Q: What surface of the target does this antibody Fv cover? The target is a Cytophagales response regulator containing CheY-like receiver, AAA-type ATPase, and DNA-binding domains, and the sequence may be just one domain.

Target: MNSFHSIILVDDDPINNLINRRLITRLNISPIVEEFLEAEKAIEKLRRLDKSLNTLIFLDINMPVMNGWDFLNHYILEFSERNDKIVVLSSSIDFQDRQRASEYKCVFGFIEKPLTPEKIKSIL

Starting design: VH: QVQLVQSGAEVKKPGASVKVSCKASGYTIRRHDMNWMRQAPGQGLEWMGWIFVLAGSTKYADKFQGRVTFTLDTSISTAYMELSRLRSDDTAVYYCARIGAGVGALDYWGQGTLVTVSS VL: DVVMTQSPLSLPVTLGQPASISCRSSQSLLRSDGNNYLHWYLQKPGQSPQLLIYKGSNRFSGVPDRFSGSGSGTDFTLKISRVEAEDVGVYYCMQNLDESSTFGQGTKLEIK

Predicted complex (target, then binder):
């Protein structure tokens, strides 16, 4: 299991962020875990973060205003020099959403909620 | 330059197992849904299931559940289909094919592997 | 399980004439993204299947423009405007809307 400078959780539901932070902390992948309720705030964080510092991003697809697809489109335009890994989270099995996610080279995995240690290990 | 190259023809006795390989080149195998199909002599195409490492999931058609296993070795870009407890009606050409990103359909197919099951 | 029904199952055609193949599904293949998850394949004699049309109406790269797909929901049609000798083979429709896929029975196109 590779180490990351930080782990970023992007989900508009603060309960999801809380649960996922606790799960991810137990996996000990990174000493830094940051939560964002809005995609725009996660983008602002990435702008400030040294591009040599890689992150693992767990991205909820269903968010208001700027959804996860909007985040991915923004990421490939602005952060092409970064080497972050993005794991897309979906609240339902939609076979075609996982195909759409595969079109983004920055996407490393697609996981149906809830997030579990087994699901994380299966893509890492 | 996407290419899928399958292992050679096999002759098996009933009750045996067969493992067909499908080596991918020209793309990253884990990022694409890999499907398996078969075609009995003179018959139509039959879907067997898929493996999709990006999504950490595998699906088997109900008919084959319990007899088929899909695996994938990303280090050598090779997918495998293993079918156990072979019967004479498993005689078929077996195909691998990938789902094309954006296309959403089986855009590249392997050349096929003839498996003959005879007593 | 989604059932795919092709007609006709055998299609003799005069060279240079149009051909039309129908595919009907037991359930709608139209997803909320506006796409129909219905695809057409040709298997020429002795060859692997090859993709012709994806998502109902999109020609795959390298496919001649005499091939066209139409329809939505449960009823789909593949048309060949002028049949050529190289078009001989078996045509399959296929759905992959959800996690399980289904092929039609196949339509054998022959030059009469």
């Amino acid at each position: 299991m590779n180490s990351f400078h930080s782990i970023i959780l992007v989900d508009d539901d603060p309960i999801n962020n809380l649960i996922n932070r606790r799960l991810i902390t137990r996996l000990n992948i990174s000493p830094i875990v940051e939560e964002f309720l809005e995609a725009e705030k996660a983008i602002e964080k990435l702008r400030r973060l040294d591009k040599s510092l890689n992150t693992l991003i767990f991205l909820d697809i269903n968010m208001p205003v700027m959804n996860g697809w909007d985040f991915l489109n923004h990421y490939i335009l602005e952060f092409s020099e970064r080497n972050d890994k993005i794991v897309v989270l979906s609240s339902s099995i939609d076979f075609q959403d996982r195909q759409r996610a595969s079109e983004y080279k920055c996407v490393f995995g697609f996981i149906e909620k809830p997030l579990t240690p087994e699901k994380i290990k299966s893509i890492l | 330059q996407v290419q899928l190259v399958q292992s050679g023809a096999e002759v098996k006795k009933p009750g045996a197992s067969v493992k067909v390989s499908c080596k991918a080149s020209g793309y990253t195998i884990r990022r694409h849904d890999m499907n398996w199909m078969r075609q009995a002599p003179g018959q139509g195409l039959e879907w067997m299931g898929w493996i999709f490492v990006l999504a950490g999931s595998t699906k088997y058609a109900d008919k084959f559940q319990g007899r088929v296993t899909f695996t994938l070795d990303t280090s050598i870009s090779t997918a495998y289909m293993e079918l156990s407890r072979l019967r004479s009606d498993d005689t078929a050409v077996y195909y691998c094919a990938r789902i094309g990103a954006g296309v959403g359909a089986l855009d590249y197919w392997g050349q096929g592997t003839l498996v003959t099951v005879s007593s | 399980d989604v059932v795919m029904t092709q007609s006709p199952l055998s299609l003799p055609v005069t060279l240079g004439q149009p051909a039309s193949i129908s595919c009907r599904s037991s359930q709608s293949l139209l997803r909320s993204d506006g796409n129909n998850y219905l695809h057409w394949y040709l298997q020429k004699p002795g060859q692997s299947p090859q993709l012709l049309i994806y998502k109902g109406s999109n020609r795959f790269s390298g496919v001649p423009d005499r091939f066209s797909g139409s329809g939505s929901g449960t009823d789909f049609t593949l048309k060949i405007s002028r049949v050529e000798a190289e078009d001989v083979g078996v045509y399959y429709c296929m759905q992959n809307l959800d996690e399980s896929s289904t092929f039609g029975q196949g339509t054998k196109l022959e030059i009469k």

A: It covers the target helix from Phe95 to Glu103 and the following loop and strand, with the C-terminal end alongside. Every structure and outcome here is a prediction, with no affinity measurement behind it. Numbering is sequential along each chain; binder residues are marked VH or VL, and unmarked ones are the target's.

Q: The first trial is VH Phe52 to Met. The ring lies against target Arg98. Can methionine stand in?

A: The mutant ranks lower than the start, which remains the working design. Methionine still meets Arg98, but VH Leu54 loses its backbone hydrogen bond with Phe110, so the ring may help position its loop.

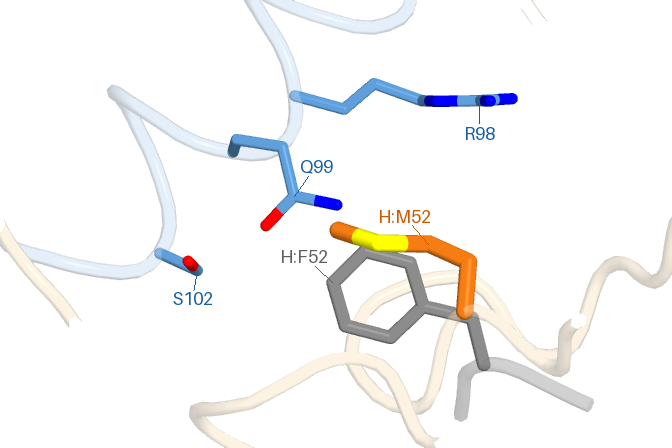
VH Phe52 to Met, with the old side chain gray, the new one orange, and target Arg98, Gln99 and Ser102 blue. Each close-up shows one of several predicted models, with close polar atoms joined by dashes; the text counts only contacts that most of the models share.

Q: What about VH Phe52 to Gly, removing the side chain that rests on Arg98?

A: That is predicted to bind more weakly. Glycine hardly reaches Arg98, and although VH Asp33 gains a salt bridge to it, the hydrogen bonds to Phe108 and Phe110 disappear. The gap probably lets the neighboring loops shift.

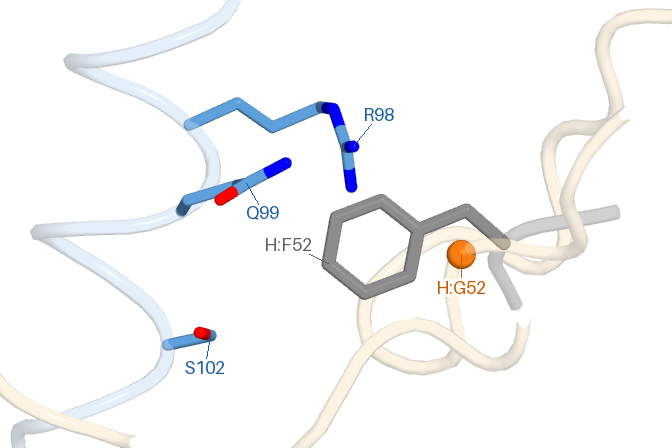
VH Phe52 to Gly, beside target Arg98, Gln99 and Ser102.

Q: And VH Phe52 to Asp, offering that arginine a negative charge?

A: It ranks far lower. No reliable binding arrangement emerges, so there are no contacts to interpret. Perhaps burying a short carboxylate costs more than charge pairing returns.

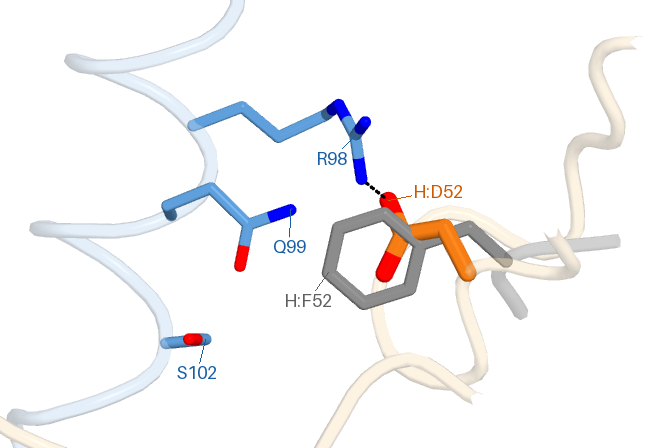
VH Phe52 to Asp, beside target Arg98, Gln99 and Ser102.

Q: VH Arg31 hydrogen-bonds to the backbone of Ser102, Tyr104 and Val107 and leans on Lys105. How does VH Arg31 to Ile fare?

A: It is expected to be a much weaker binder, and its placement is uncertain. Isoleucine's side chain cannot donate hydrogen bonds, which the carbonyls at this helix end likely need.

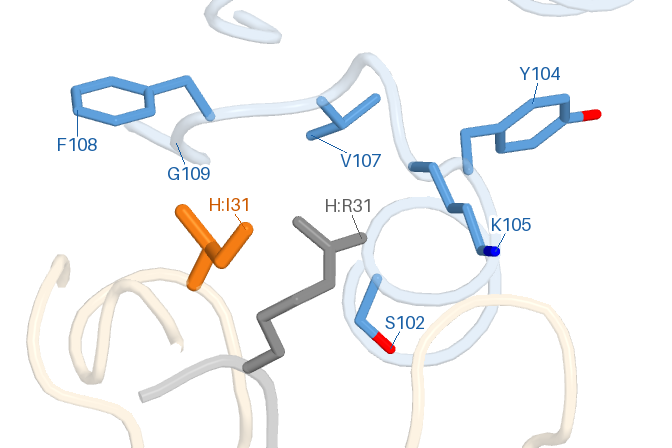
VH Arg31 to Ile, with target Ser102, Tyr104, Lys105 and Val107.

Q: Next door, VH Arg30 rests on Phe108 and bonds to its backbone. What does VH Arg30 to Lys do?

A: The design ranks lower. Lysine only grazes Phe108, and a new contact between VH Phe52 and Ser102 does not compensate. Arginine's reach and flat guanidinium group seem to matter beyond its charge.

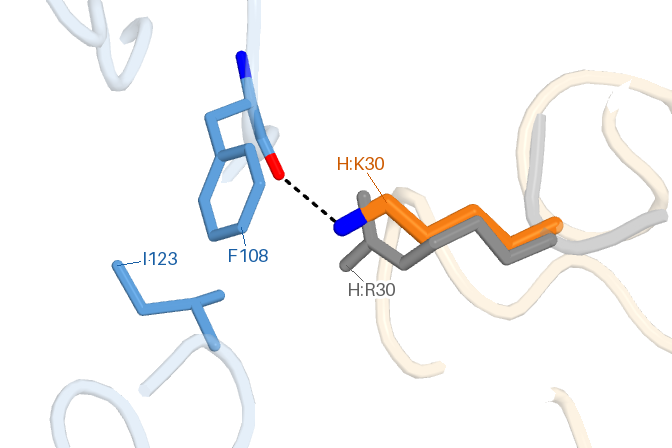
VH Arg30 to Lys, near target Phe108 and Ile123.

Q: VL Glu99 makes only glancing contact with Phe95. What happens with VL Glu99 to Leu?

A: Binding is predicted to be weaker. Leucine does settle against the Phe95 ring, a reasonable hydrophobic pairing, so the contacts do not explain the result.

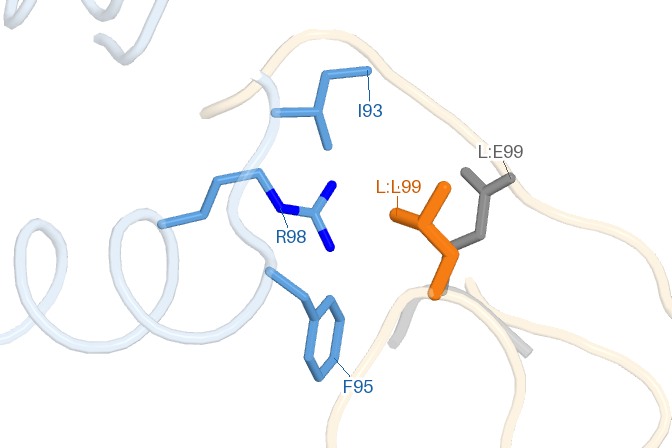
VL Glu99 to Leu, with target Ile93, Phe95 and Arg98.

Q: VH Val53 just brushes Ile123. How about VH Val53 to Lys?

A: This ranks higher and becomes the working design. Lysine lies along Ile123 and Leu124 and hydrogen-bonds to the backbone of Ser122 and Leu124. Its length apparently carries an amine to C-terminal oxygens beyond valine's reach.

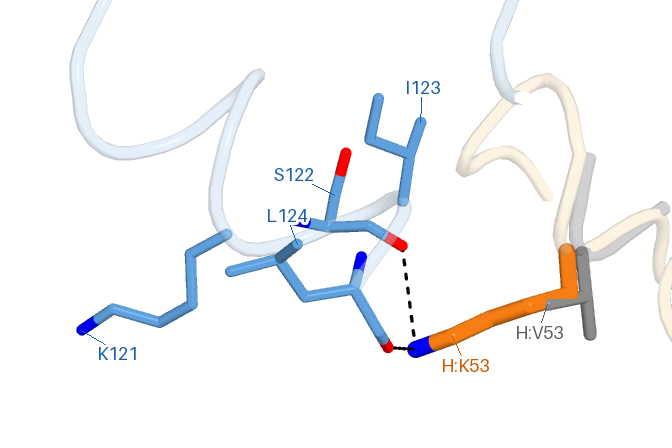
VH Val53 to Lys, with target Lys121 through Leu124.

Q: On that background, what comes of VH Arg31 to Lys, where arginine bonds to the Ser102, Tyr104 and Val107 backbone?

A: It is predicted to bind far more weakly, with no dependable model of the complex. A single amine probably cannot span the carbonyls that a guanidinium group bridges.

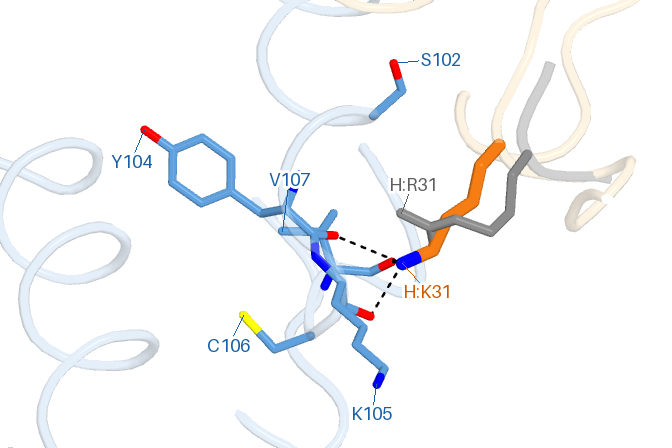
VH Arg31 to Lys, with target Ser102 and Tyr104 through Val107.

Q: In the working design, VH Ser57 scarcely contacts Arg98. What about VH Ser57 to Glu?

A: The mutant is expected to be a stronger binder, and the mutation is kept. Glutamate lies against Arg98 and forms a salt bridge with it, which seems to outweigh having the like-charged Glu112 nearby. VH Phe52 also gains contact with Gln99, while VH Trp50 leaves Arg98.

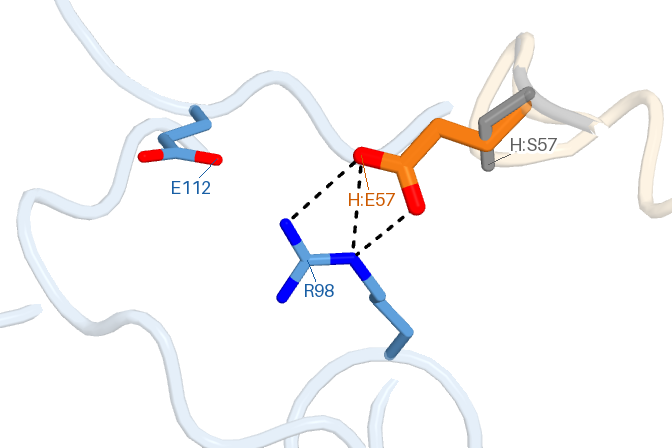
VH Ser57 to Glu, with target Arg98 and Glu112.

Q: VL Leu97 hydrogen-bonds to Gln96 through its own backbone. Does VL Leu97 to Ile matter?

A: Yes, it ranks far lower. That bond is lost, as is the salt bridge from VL Arg31 to Asp97. Isoleucine branches closer to the backbone, which may distort the loop.

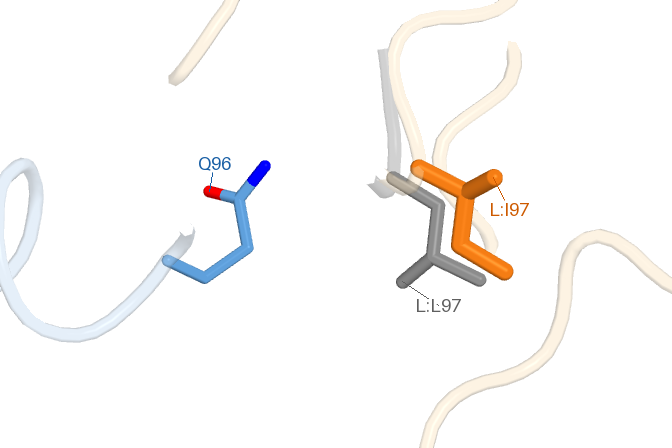
VL Leu97 to Ile, beside target Gln96.

Q: What if the mutation is VH Arg31 to Tyr, replacing the arginine that touches Lys105 and bonds to the surrounding backbone?

A: Weaker binding is predicted. Tyrosine sits against Ser102 and Lys105 and bonds to the backbone of Lys105 and Val107, while contacts with Gln99 and Glu103 vanish elsewhere. It seems to do only part of arginine's job.

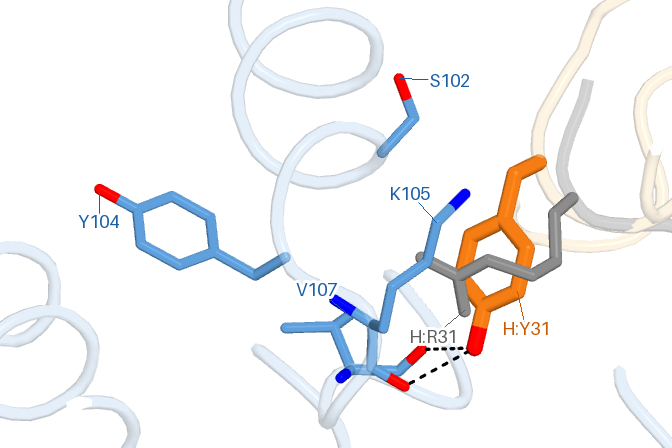
VH Arg31 to Tyr, with target Ser102, Tyr104, Lys105 and Val107.

Q: And VH Arg30 to Tyr? That arginine now bonds to the backbone of both Phe108 and Ile123.

A: It ranks much lower, and the binder cannot be placed with confidence. A rigid ring with one hydroxyl is probably unable to link those two stretches of target.

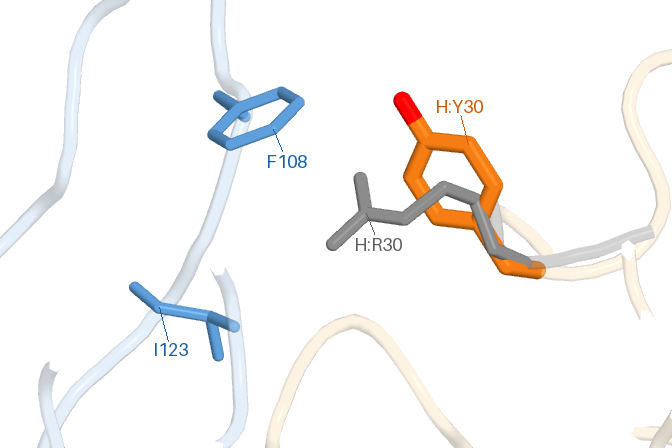
VH Arg30 to Tyr, near target Phe108 and Ile123.

Q: VH Leu54 touches Ser102 and Gly109 and pairs backbone to backbone with Phe110. How does VH Leu54 to Tyr turn out?

A: It is expected to be a far weaker binder. No trustworthy arrangement is available to show why, though the hydroxyl may lack room or a partner in this spot.

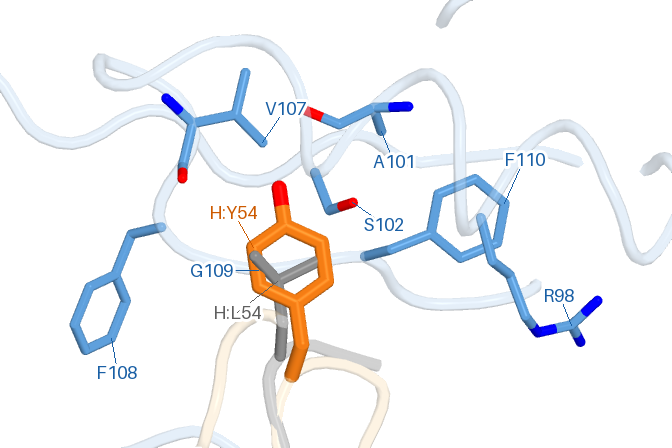
VH Leu54 to Tyr, among target Ala101, Ser102 and Val107 through Phe110.

Q: What about VH Lys53 to Leu, where lysine engages Ser122, Ile123 and Leu124?

A: That ranks far lower, so lysine stays. Leucine keeps no consistent contact with the target, suggesting that this position needs reach and a hydrogen-bond donor, both of which valine also lacks.

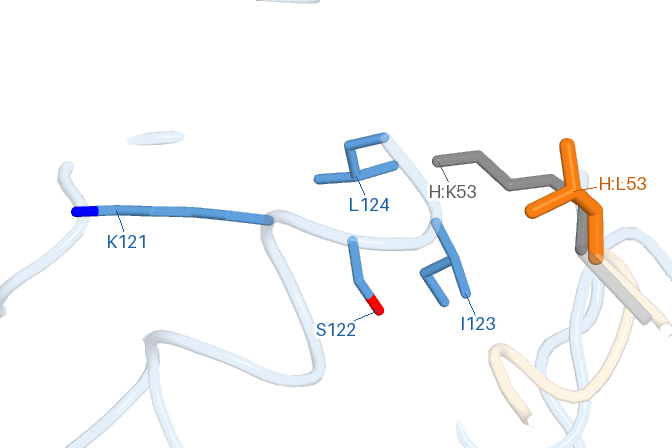
VH Lys53 to Leu, with target Lys121 through Leu124.

Q: How does VH Leu54 to Phe do, replacing the leucine against Ser102 and Gly109?

A: It is predicted to bind more tightly and joins the working design. The ring nestles among Ala101, Ser102, Val107, Phe108, Gly109 and Phe110, preserving the backbone bond. VH Gly102 gains a backbone hydrogen bond to Glu103, although VH Arg31 slips off Lys105 and VH Ala101 off Glu103. Phenylalanine likely fills a mostly nonpolar pocket, which points to the hydroxyl as tyrosine's problem.

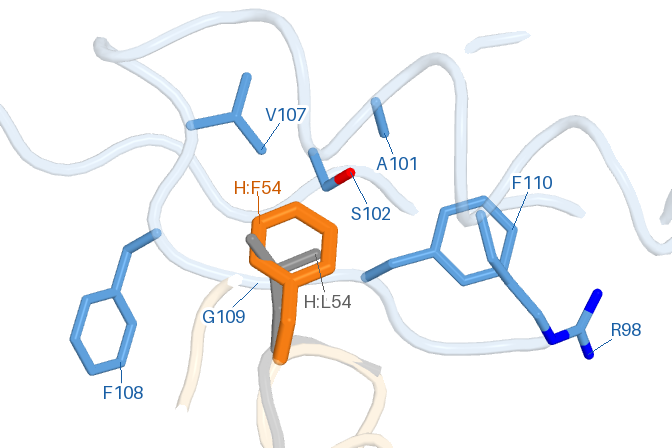
VH Leu54 to Phe, among target Ala101, Ser102 and Val107 through Phe110.

Q: VH Gly56 skims Ser122 and Ile123. What follows from VH Gly56 to Asp?

A: The design ranks far lower. Aspartate hydrogen-bonds to Ser122, but VH Arg30 loses its bond to Ile123 and VH Lys53 its bond to Leu124. The turn may need glycine's flexibility, or the charge may divert those basic side chains.

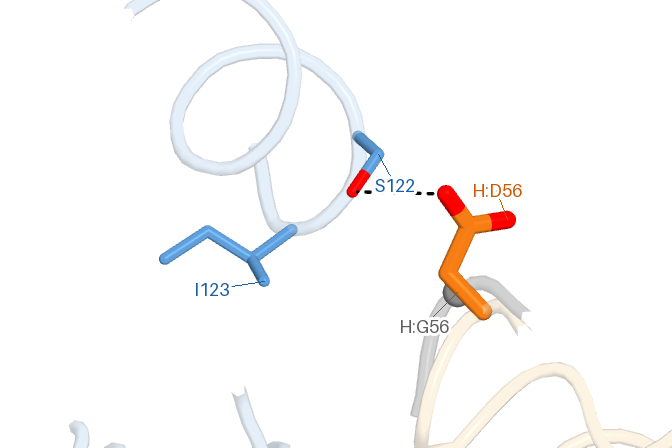
VH Gly56 to Asp, beside target Ser122 and Ile123.

Q: VH Phe52 now rests on Arg98 and Gln99. What does VH Phe52 to Gln give?

A: A much weaker binder is expected. Glutamine keeps only the Arg98 contact, VH Lys53 loses its bond to Ser122, and VH Glu57 no longer lies snugly on Arg98. As with aspartate, a polar group appears to be a poor substitute for the ring.

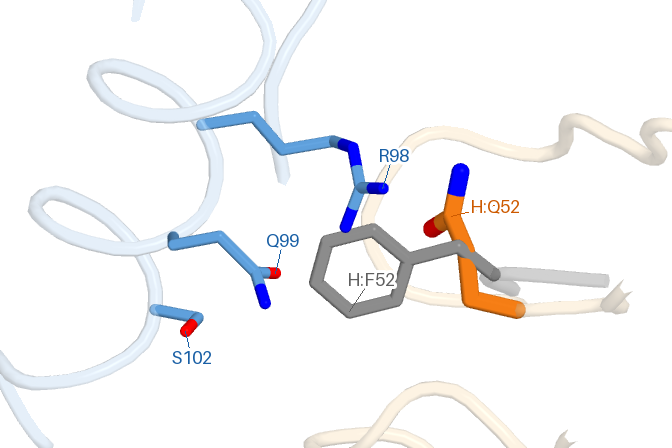
VH Phe52 to Gln, beside target Arg98, Gln99 and Ser102.

Q: Which design is best overall?

A: The one combining VH Val53 to Lys, VH Leu54 to Phe and VH Ser57 to Glu, all in CDR-H2. It ranks far higher than the start, and its interface is predicted with confidence.

Final design: VH: QVQLVQSGAEVKKPGASVKVSCKASGYTIRRHDMNWMRQAPGQGLEWMGWIFKFAGETKYADKFQGRVTFTLDTSISTAYMELSRLRSDDTAVYYCARIGAGVGALDYWGQGTLVTVSS VL: DVVMTQSPLSLPVTLGQPASISCRSSQSLLRSDGNNYLHWYLQKPGQSPQLLIYKGSNRFSGVPDRFSGSGSGTDFTLKISRVEAEDVGVYYCMQNLDESSTFGQGTKLEIK

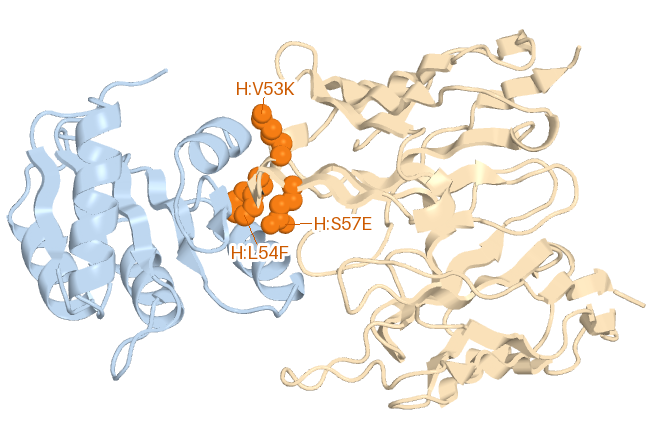
The final complex, with the target pale blue, the binder pale orange and the mutated side chains as orange spheres.

Q: So what does this target want from a binder?

A: The predictions favor long hydrogen-bond donors aimed at its exposed backbone: VH Arg31 at the helix end, VH Arg30 at Phe108 and Ile123, and VH Lys53 at the C-terminus. They favor nonpolar rings too, with VH Phe52 on Arg98 and Gln99 and VH Phe54 between helix and strand, plus VH Glu57 pairing with Arg98. Toward the start of the helix, VH Asp33 bonds to Gln99, VH Trp50 covers Phe95, VL Arg31 pairs with Asp94 and Asp97, and the backbone of VL Asn96 and VL Leu97 holds Gln96.

They disfavor replacing VH Arg30 or VH Arg31, even with lysine, giving up the ring at VH 52, and placing aliphatic side chains at VH 53, tyrosine at VH 54 or isoleucine at VL 97. Aspartate at VH 56 and leucine at VL 99 are also best avoided: each adds a contact, yet each is predicted to bind more weakly.